The target is an archaeal MOSC domain-containing protein.

Target sequence: MTETDDLIEGQILLLTAAKASVPPERLPDLVDRAQTLLAPRRERYRREFERAYTDADREMFLVNWGHWDDLGEELELTERETAAVRRAHEEQVRRIGRRQDREGEFETAFEIREPVLIGR

Starting antibody Fv, with heavy (HC) and light (LC) chains each numbered sequentially: VH: DVQLVESGGGLVQPGGSRKLSCAASGFKINMYYIHWVRQAPEKGLEWVAYISLFGIDNYYADTVKGRFTISRDNPKNTLFLQMTSLRSEDTAMYYCARNAPENGRTRMAMAVWGAGTTVTVSS VL: DIQLTQSPASLAVSLGQRVTISCRASESVKRGRIWLVQWYQQKPGQPPKLLIYAASKLDSGVPARFSGSGSGTDFSLNIHPVEEDDIAMYFCQQNLFHQGTFGGGTKLEIK

Backbone model:
Amino acid sequence: MTETDDLIEGQILLLTAAKASVPPERLPDLVDRAQTLLAPRRERYRREFERAYTDADREMFLVNWGHWDDLGEELELTERETAAVRRAHEEQVRRIGRRQDREGEFETAFEIREPVLIGR
Amino acid sequence: DVQLVESGGGLVQPGGSRKLSCAASGFKINMYYIHWVRQAPEKGLEWVAYISLFGIDNYYADTVKGRFTISRDNPKNTLFLQMTSLRSEDTAMYYCARNAPENGRTRMAMAVWGAGTTVTVSS
Amino acid sequence: DIQLTQSPASLAVSLGQRVTISCRASESVKRGRIWLVQWYQQKPGQPPKLLIYAASKLDSGVPARFSGSGSGTDFSLNIHPVEEDDIAMYFCQQNLFHQGTFGGGTKLEIK
Repeated sequence: MTETDDLIEGQILLLTAAKASVPPERLPDLVDRAQTLLAPRRERYRREFERAYTDADREMFLVNWGHWDDLGEELELTERETAAVRRAHEEQVRRIGRRQDREGEFETAFEIREPVLIGR
Repeated sequence: DVQLVESGGGLVQPGGSRKLSCAASGFKINMYYIHWVRQAPEKGLEWVAYISLFGIDNYYADTVKGRFTISRDNPKNTLFLQMTSLRSEDTAMYYCARNAPENGRTRMAMAVWGAGTTVTVSS
Repeated sequence: DIQLTQSPASLAVSLGQRVTISCRASESVKRGRIWLVQWYQQKPGQPPKLLIYAASKLDSGVPARFSGSGSGTDFSLNIHPVEEDDIAMYFCQQNLFHQGTFGGGTKLEIK
């Protein structure tokens, strides 16, 4: 299982937790719990969704709006907690986009879809 | 106006190769899911391939895997289908088609179609 | 592989009547809460035209006399009232996974 820092950078987790009014230590735990659910589903995601980015540590999938709400229900998260985890994935993808000079592409995709990062 | 124009069809021998083009206008091809769909004479529709939005993966029907390659040239706003090892059952009208702009949820809901180009595989 | 079986293969009806065309999938074609089934019309000598997406949503500019319904593995295209302009082949299509498949088609004729 990919460690949280390999999936989503610690700075992003700290800033996202602060903006969501979630304890700083809570968000990494929620991200890890989501990965425990997502990792066994990697092949299903490859079959159902477009993979828009991959590297040694992670794969990024574009899923339909509402998908994180469904994941939040499976993980028994509050709406606030679900939004925080979704935002952490989103912000990490935006950073990847800036580093790859593809920010505009990802911003356009987020208008109608949500990103999910799954660790390798 | 949104338009797709296929070209490159014609007569080809079994085992031969042919490259089809689909020139798009009125939109940028890297912002939509674009497909090849074929129709043999007096037959139904068969989906052939589509190219991913971000270029990581491309997808093919089982009947053409390993023989056909989909690609695109974004500056030229053109999609391609490179066909090799052609067989008589590849004889068909080949259409390119684009998904609907409002529905990124279904990559296969093809709202814009070209008029097609015919490939005939015959000795 | 998901197979789609359309029925009937052809039918003829009088103007103003109701037409129902069936599409059965070999397995469920659901992603989330959305049924990933489309319907297309193809008139002689023309490319296909999208009518219905997501089982029941009309594409832009499609007349309201076309409708789609269904769930699970069973889907229908309905035309009411049938007009002269509706003489065509009709195809269903699914796209649950990256490979789309079409049904075998249904030819609609007017008596």

All structures and binding effects here were predicted rather than measured, so experiments might tell a different story.

## Variant 1: HC 56 and 107

HC I56G/R107M was predicted to impair binding relative to the starting design, our first baseline. HC Ile56 had rested against target Arg51 and Ala52, while HC Arg107 hydrogen-bonded to the backbone of target Glu48. The variant could not be placed reliably, perhaps because glycine offers no side chain and methionine cannot donate that bond.

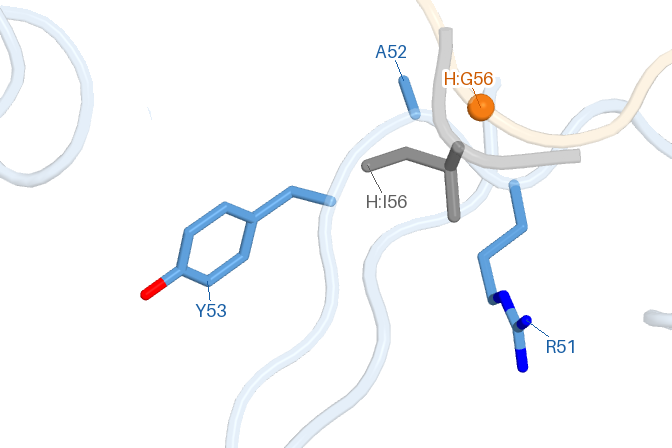
HC I56G near target Arg51, Ala52 and Tyr53, with the old side chain gray, the new orange and target residues blue. Here and below, any dashes link polar atoms that lie close in one sampled model; the description keeps to bonds found in a majority of the models.

## Variant 2: LC 98

LC H98D was expected to hurt. The histidine had hydrogen-bonded to the target backbone at Arg46, Arg47 and Phe49. Aspartate normally cannot donate side-chain hydrogen bonds, which may explain why no convincing complex emerged.

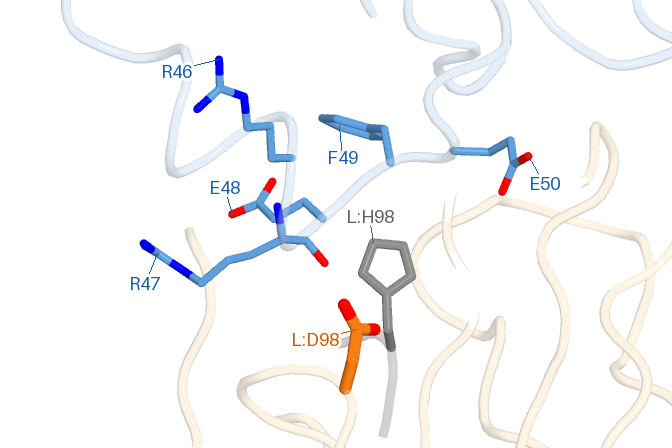
LC H98D beside target Arg46 through Glu50.

## Variant 3: HC 53 and 57

Together, HC L53A/D57E impaired predicted binding. HC Leu53 had made a backbone hydrogen bond with target Glu50, and HC Asp57 a salt bridge with target Arg51. Although charge was conserved, the binder's placement became uncertain, and neither edit could be blamed alone.

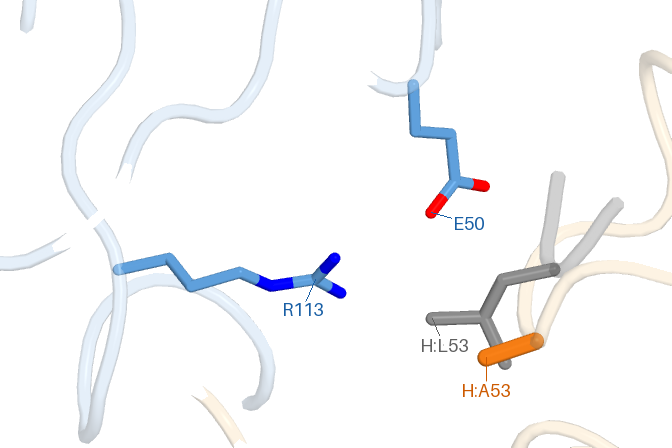
HC L53A near target Glu50 and Arg113.

## Variant 4: HC 54 and LC 96

Pairing HC F54Q with LC L96R was expected to hurt. HC Phe54 had nestled among target Ala52, Leu62, Glu105, Phe106 and Ala109, whereas LC Leu96 only grazed target Glu48. Polar glutamine plausibly suited that largely hydrophobic patch poorly, though there was no dependable structure to check.

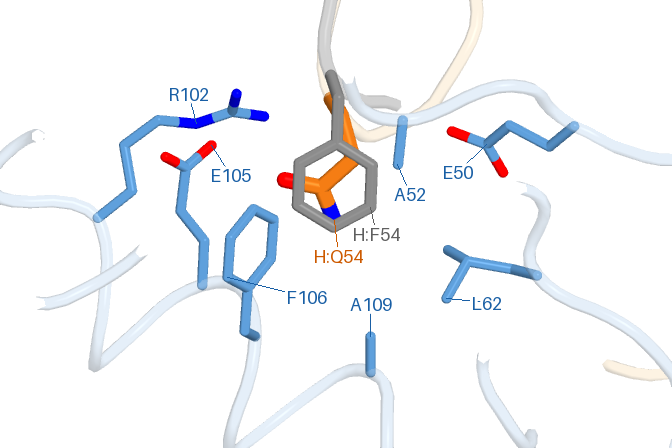
HC F54Q among target Ala52, Leu62, Phe106 and Ala109.

## Variant 5: LC 96

On its own, LC L96F was predicted to impair binding. No trustworthy arrangement of the partners emerged, and the leucine's marginal contact with target Glu48 did not explain why.

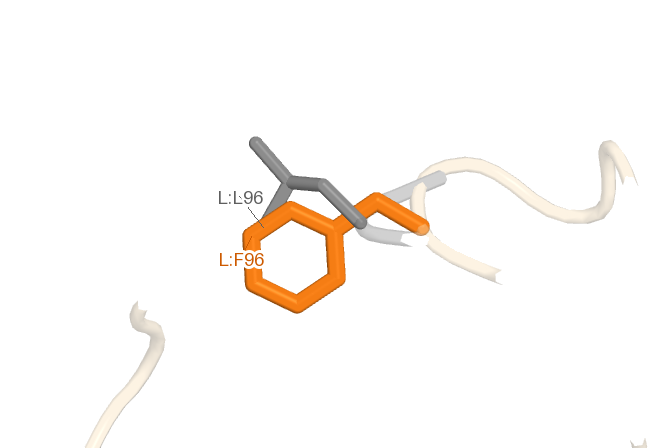
LC L96F, with no target residue close enough to draw.

## Variant 6: HC 31 and 105

HC M31L/R105G was predicted to improve binding and became the baseline. HC Leu31 lay against target Thr108, as methionine had, while HC Gly105 gave up most of the contact with target Asn64. Elsewhere, LC Arg33 gained salt bridges to target Asp70 and Glu73. Removing a bulky arginine may have let the loops resettle, but neither edit was tested alone.

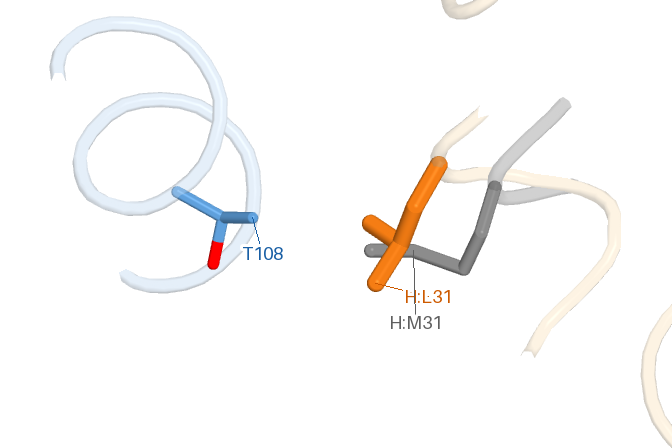
HC M31L beside target Thr108.

## Variant 7: HC 52

HC S52G was expected to help and was carried forward. Serine had pressed against target Glu50, which glycine scarcely reached. Less contact does not itself explain a gain, though extra room or backbone freedom may have suited this loop.

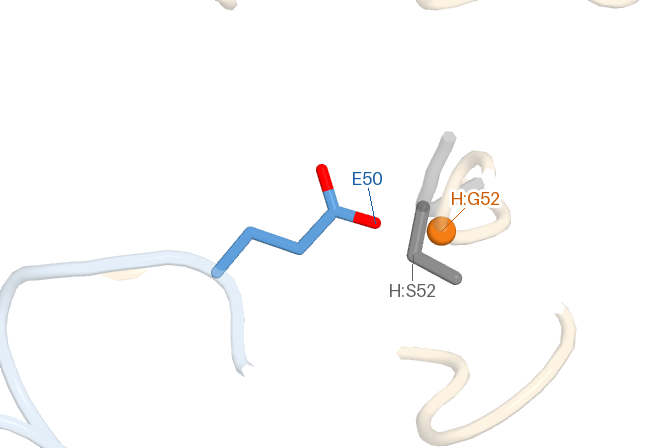
HC S52G beside target Glu50.

## Variant 8: HC 53

HC L53M left predicted binding about the same, so leucine stayed. The hydrogen bond to target Glu50 persisted, as one might expect of a bond made through the backbone.

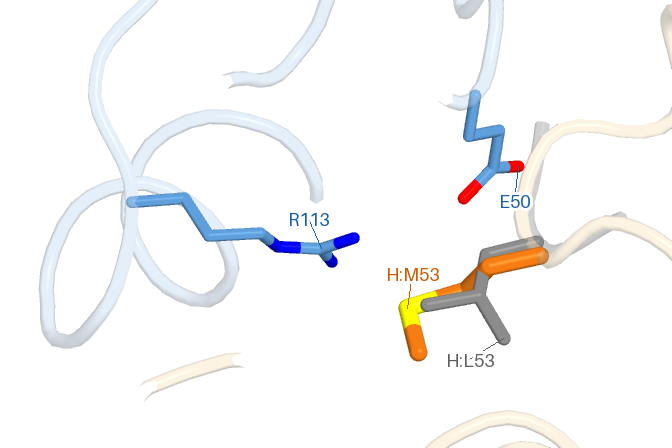
HC L53M near target Glu50 and Arg113.

## Variant 9: HC 52 and 54

HC G52H/F54Y was predicted to impair binding severely. HC Gly52 had sat by target Glu50, and HC Phe54 against target Ala52, Leu62, Arg102, Glu105 and Phe106. An added ring and hydroxyl may have crowded this region, but the new complex was too uncertain to show it.

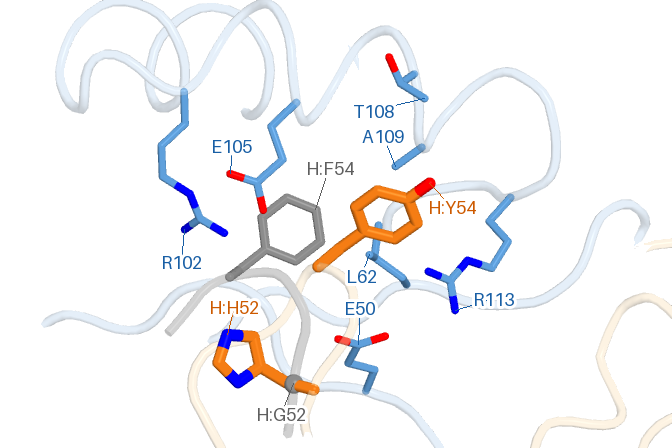
HC G52H/F54Y amid target Glu50, Leu62, Arg102 and Glu105.

## Variant 10: HC 56 and 104

With HC I56V/G104E, predicted binding improved, and both edits entered the baseline. HC Val56 still met target Arg51 and Ala52, though no longer Tyr53, and HC Glu104 found no lasting partner. HC Phe54 gained contact with target Glu50, but HC Arg107 approached the like-charged target Arg113. These mixed changes left the gain unexplained.

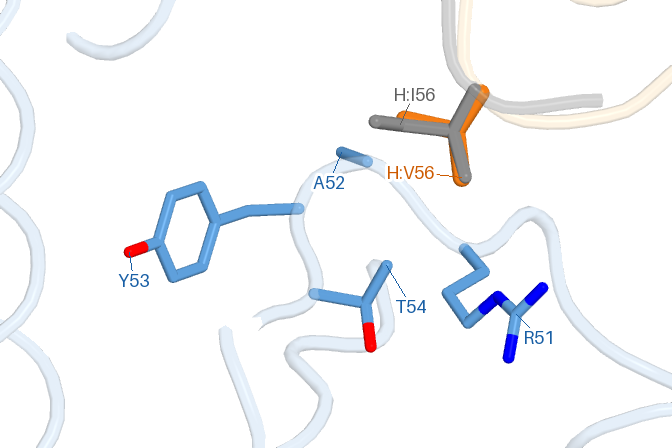
HC I56V beside target Arg51 through Thr54.

## Variant 11: HC 33 and LC 97

HC Y33S with LC F97D was expected to hurt. HC Ser33 kept a hydrogen bond to target Glu50 but lost tyrosine's packing there and its bond to target Arg113. LC Phe97 had covered target Arg44, Arg47 and Glu48, whereas aspartate merely brushed Arg47. The binder shifted, and HC Phe54 lost target Leu62, suggesting that one or both removed rings had helped position it.

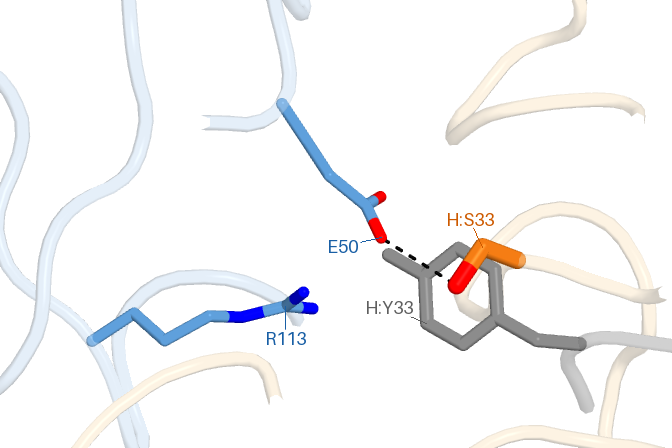
HC Y33S near target Glu50 and Arg113.

## Variant 12: HC 106

The single edit HC T106K impaired predicted binding. Neither residue touched the target consistently, so the effect was probably indirect. HC Arg107 lost its backbone partner, target Glu48, and LC Arg31 lost both its salt bridge to that residue and its contact with target Phe49.

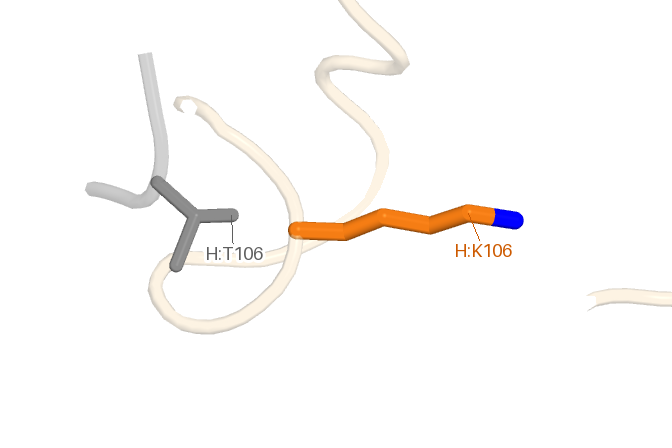
HC T106K, with the old binder overlaid on the new pose and no target residue near enough to draw.

## Variant 13: LC 97

LC F97V was predicted to improve binding and joined the baseline. Valine retained packing only against target Arg47, which gained a salt bridge from LC Glu27. HC Tyr59 picked up a hydrogen bond to the backbone of target Arg51, although HC Tyr33 lost its bond to target Arg113. A smaller hydrophobic side chain may have made room for this rearrangement.

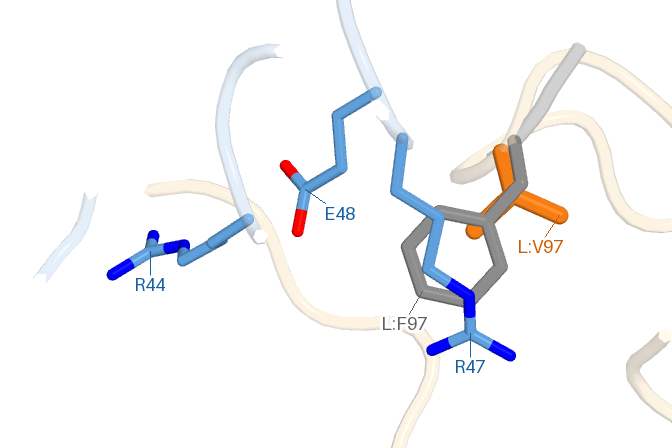
LC F97V beside target Arg44, Arg47 and Glu48.

## Variant 14: HC 33 and LC 32

Combining HC Y33N with LC G32H was expected to hurt. LC His32 gained a hydrogen bond and packing with target Asp70. However, HC Asn33, like serine earlier, bonded to target Glu50 without packing against it, and LC His98 lost its bond to target Arg47. The tyrosine ring seemed valuable, though it was never replaced in isolation.

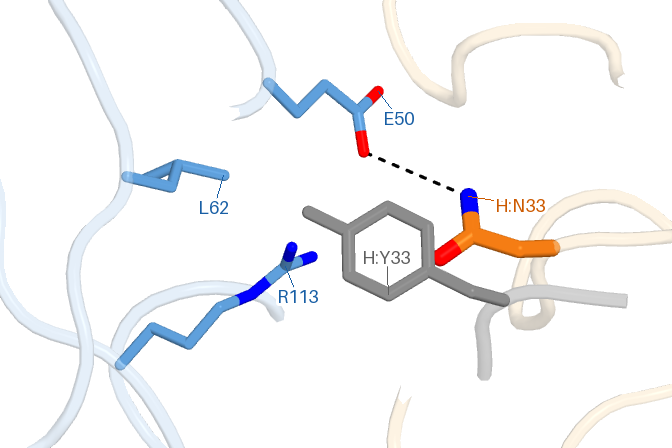
HC Y33N near target Glu50, Leu62 and Arg113.

## Variant 15: HC 53 and LC 97

HC L53Y plus LC V97I was predicted to impair binding. HC Tyr53 kept the backbone bond to target Glu50 but moved its packing to Ala109, while LC Ile97 still met target Arg47. HC Val56 lost contact with target Arg51, possibly because the added bulk nudged its loop.

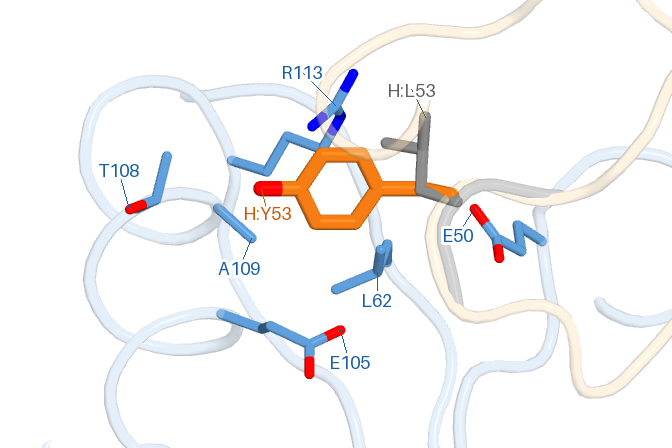
HC L53Y near target Glu50, Ala109 and Arg113.

## Variant 16: HC 105 and LC 96

For HC G105N with LC L96V, the prediction was impaired binding. HC Asn105 gained a hydrogen bond to target Asn64, but the shorter LC Val96 largely withdrew from target Glu48. That glutamate's salt bridge with LC Arg31 also disappeared, as did the bond from HC Tyr59 to target Arg51. The losses apparently outweighed the gains.

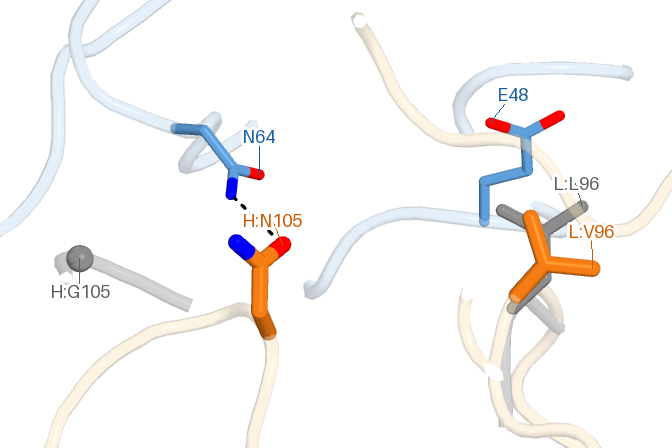
HC G105N and LC L96V with target Glu48 and Asn64, the old binder overlaid on the new pose.

## The resulting design and its lessons

Variant 13 was the best overall. It carried HC M31L/S52G/I56V/G104E/R105G and LC F97V, and was predicted to bind far better than the starting design.

Final sequence: VH: DVQLVESGGGLVQPGGSRKLSCAASGFKINLYYIHWVRQAPEKGLEWVAYIGLFGVDNYYADTVKGRFTISRDNPKNTLFLQMTSLRSEDTAMYYCARNAPENEGTRMAMAVWGAGTTVTVSS VL: DIQLTQSPASLAVSLGQRVTISCRASESVKRGRIWLVQWYQQKPGQPPKLLIYAASKLDSGVPARFSGSGSGTDFSLNIHPVEEDDIAMYFCQQNLVHQGTFGGGTKLEIK

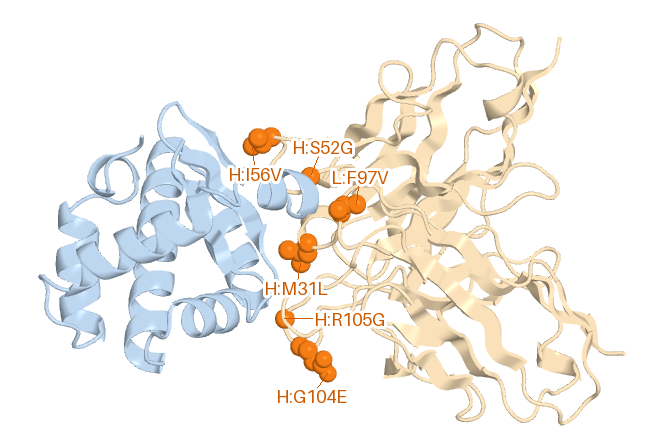
The final complex, with the target pale blue, the binder pale orange and side chains that differ from the start as orange spheres.

The predictions favored a binder that gripped target Arg46 through Ala52 and set HC Phe54 against the neighboring hydrophobic patch. LC His98 supplied hydrogen bonds to the target backbone, and HC Tyr33 both bonded to and packed against target Glu50. Complementary charges surrounded them: HC Asp57 met target Arg51, while LC Glu27, Arg31 and Arg33 met target Arg47, Glu48 and Glu73, respectively.

Nearby, the predictions preferred modest size: glycine at HC 52, leucine or methionine at HC 53, leucine at LC 96 and valine at LC 97. Valine at HC 56 and glycine at HC 105 were favored only as parts of paired edits.

They argued directly against aspartate at LC 98, phenylalanine at LC 96 and lysine at HC 106. Paired edits also cautioned against small polar residues at HC 33, added polarity at HC 54 and rings at HC 52 or 53. A new hydrogen bond at the edge was not expected to help when it came with losses at the center.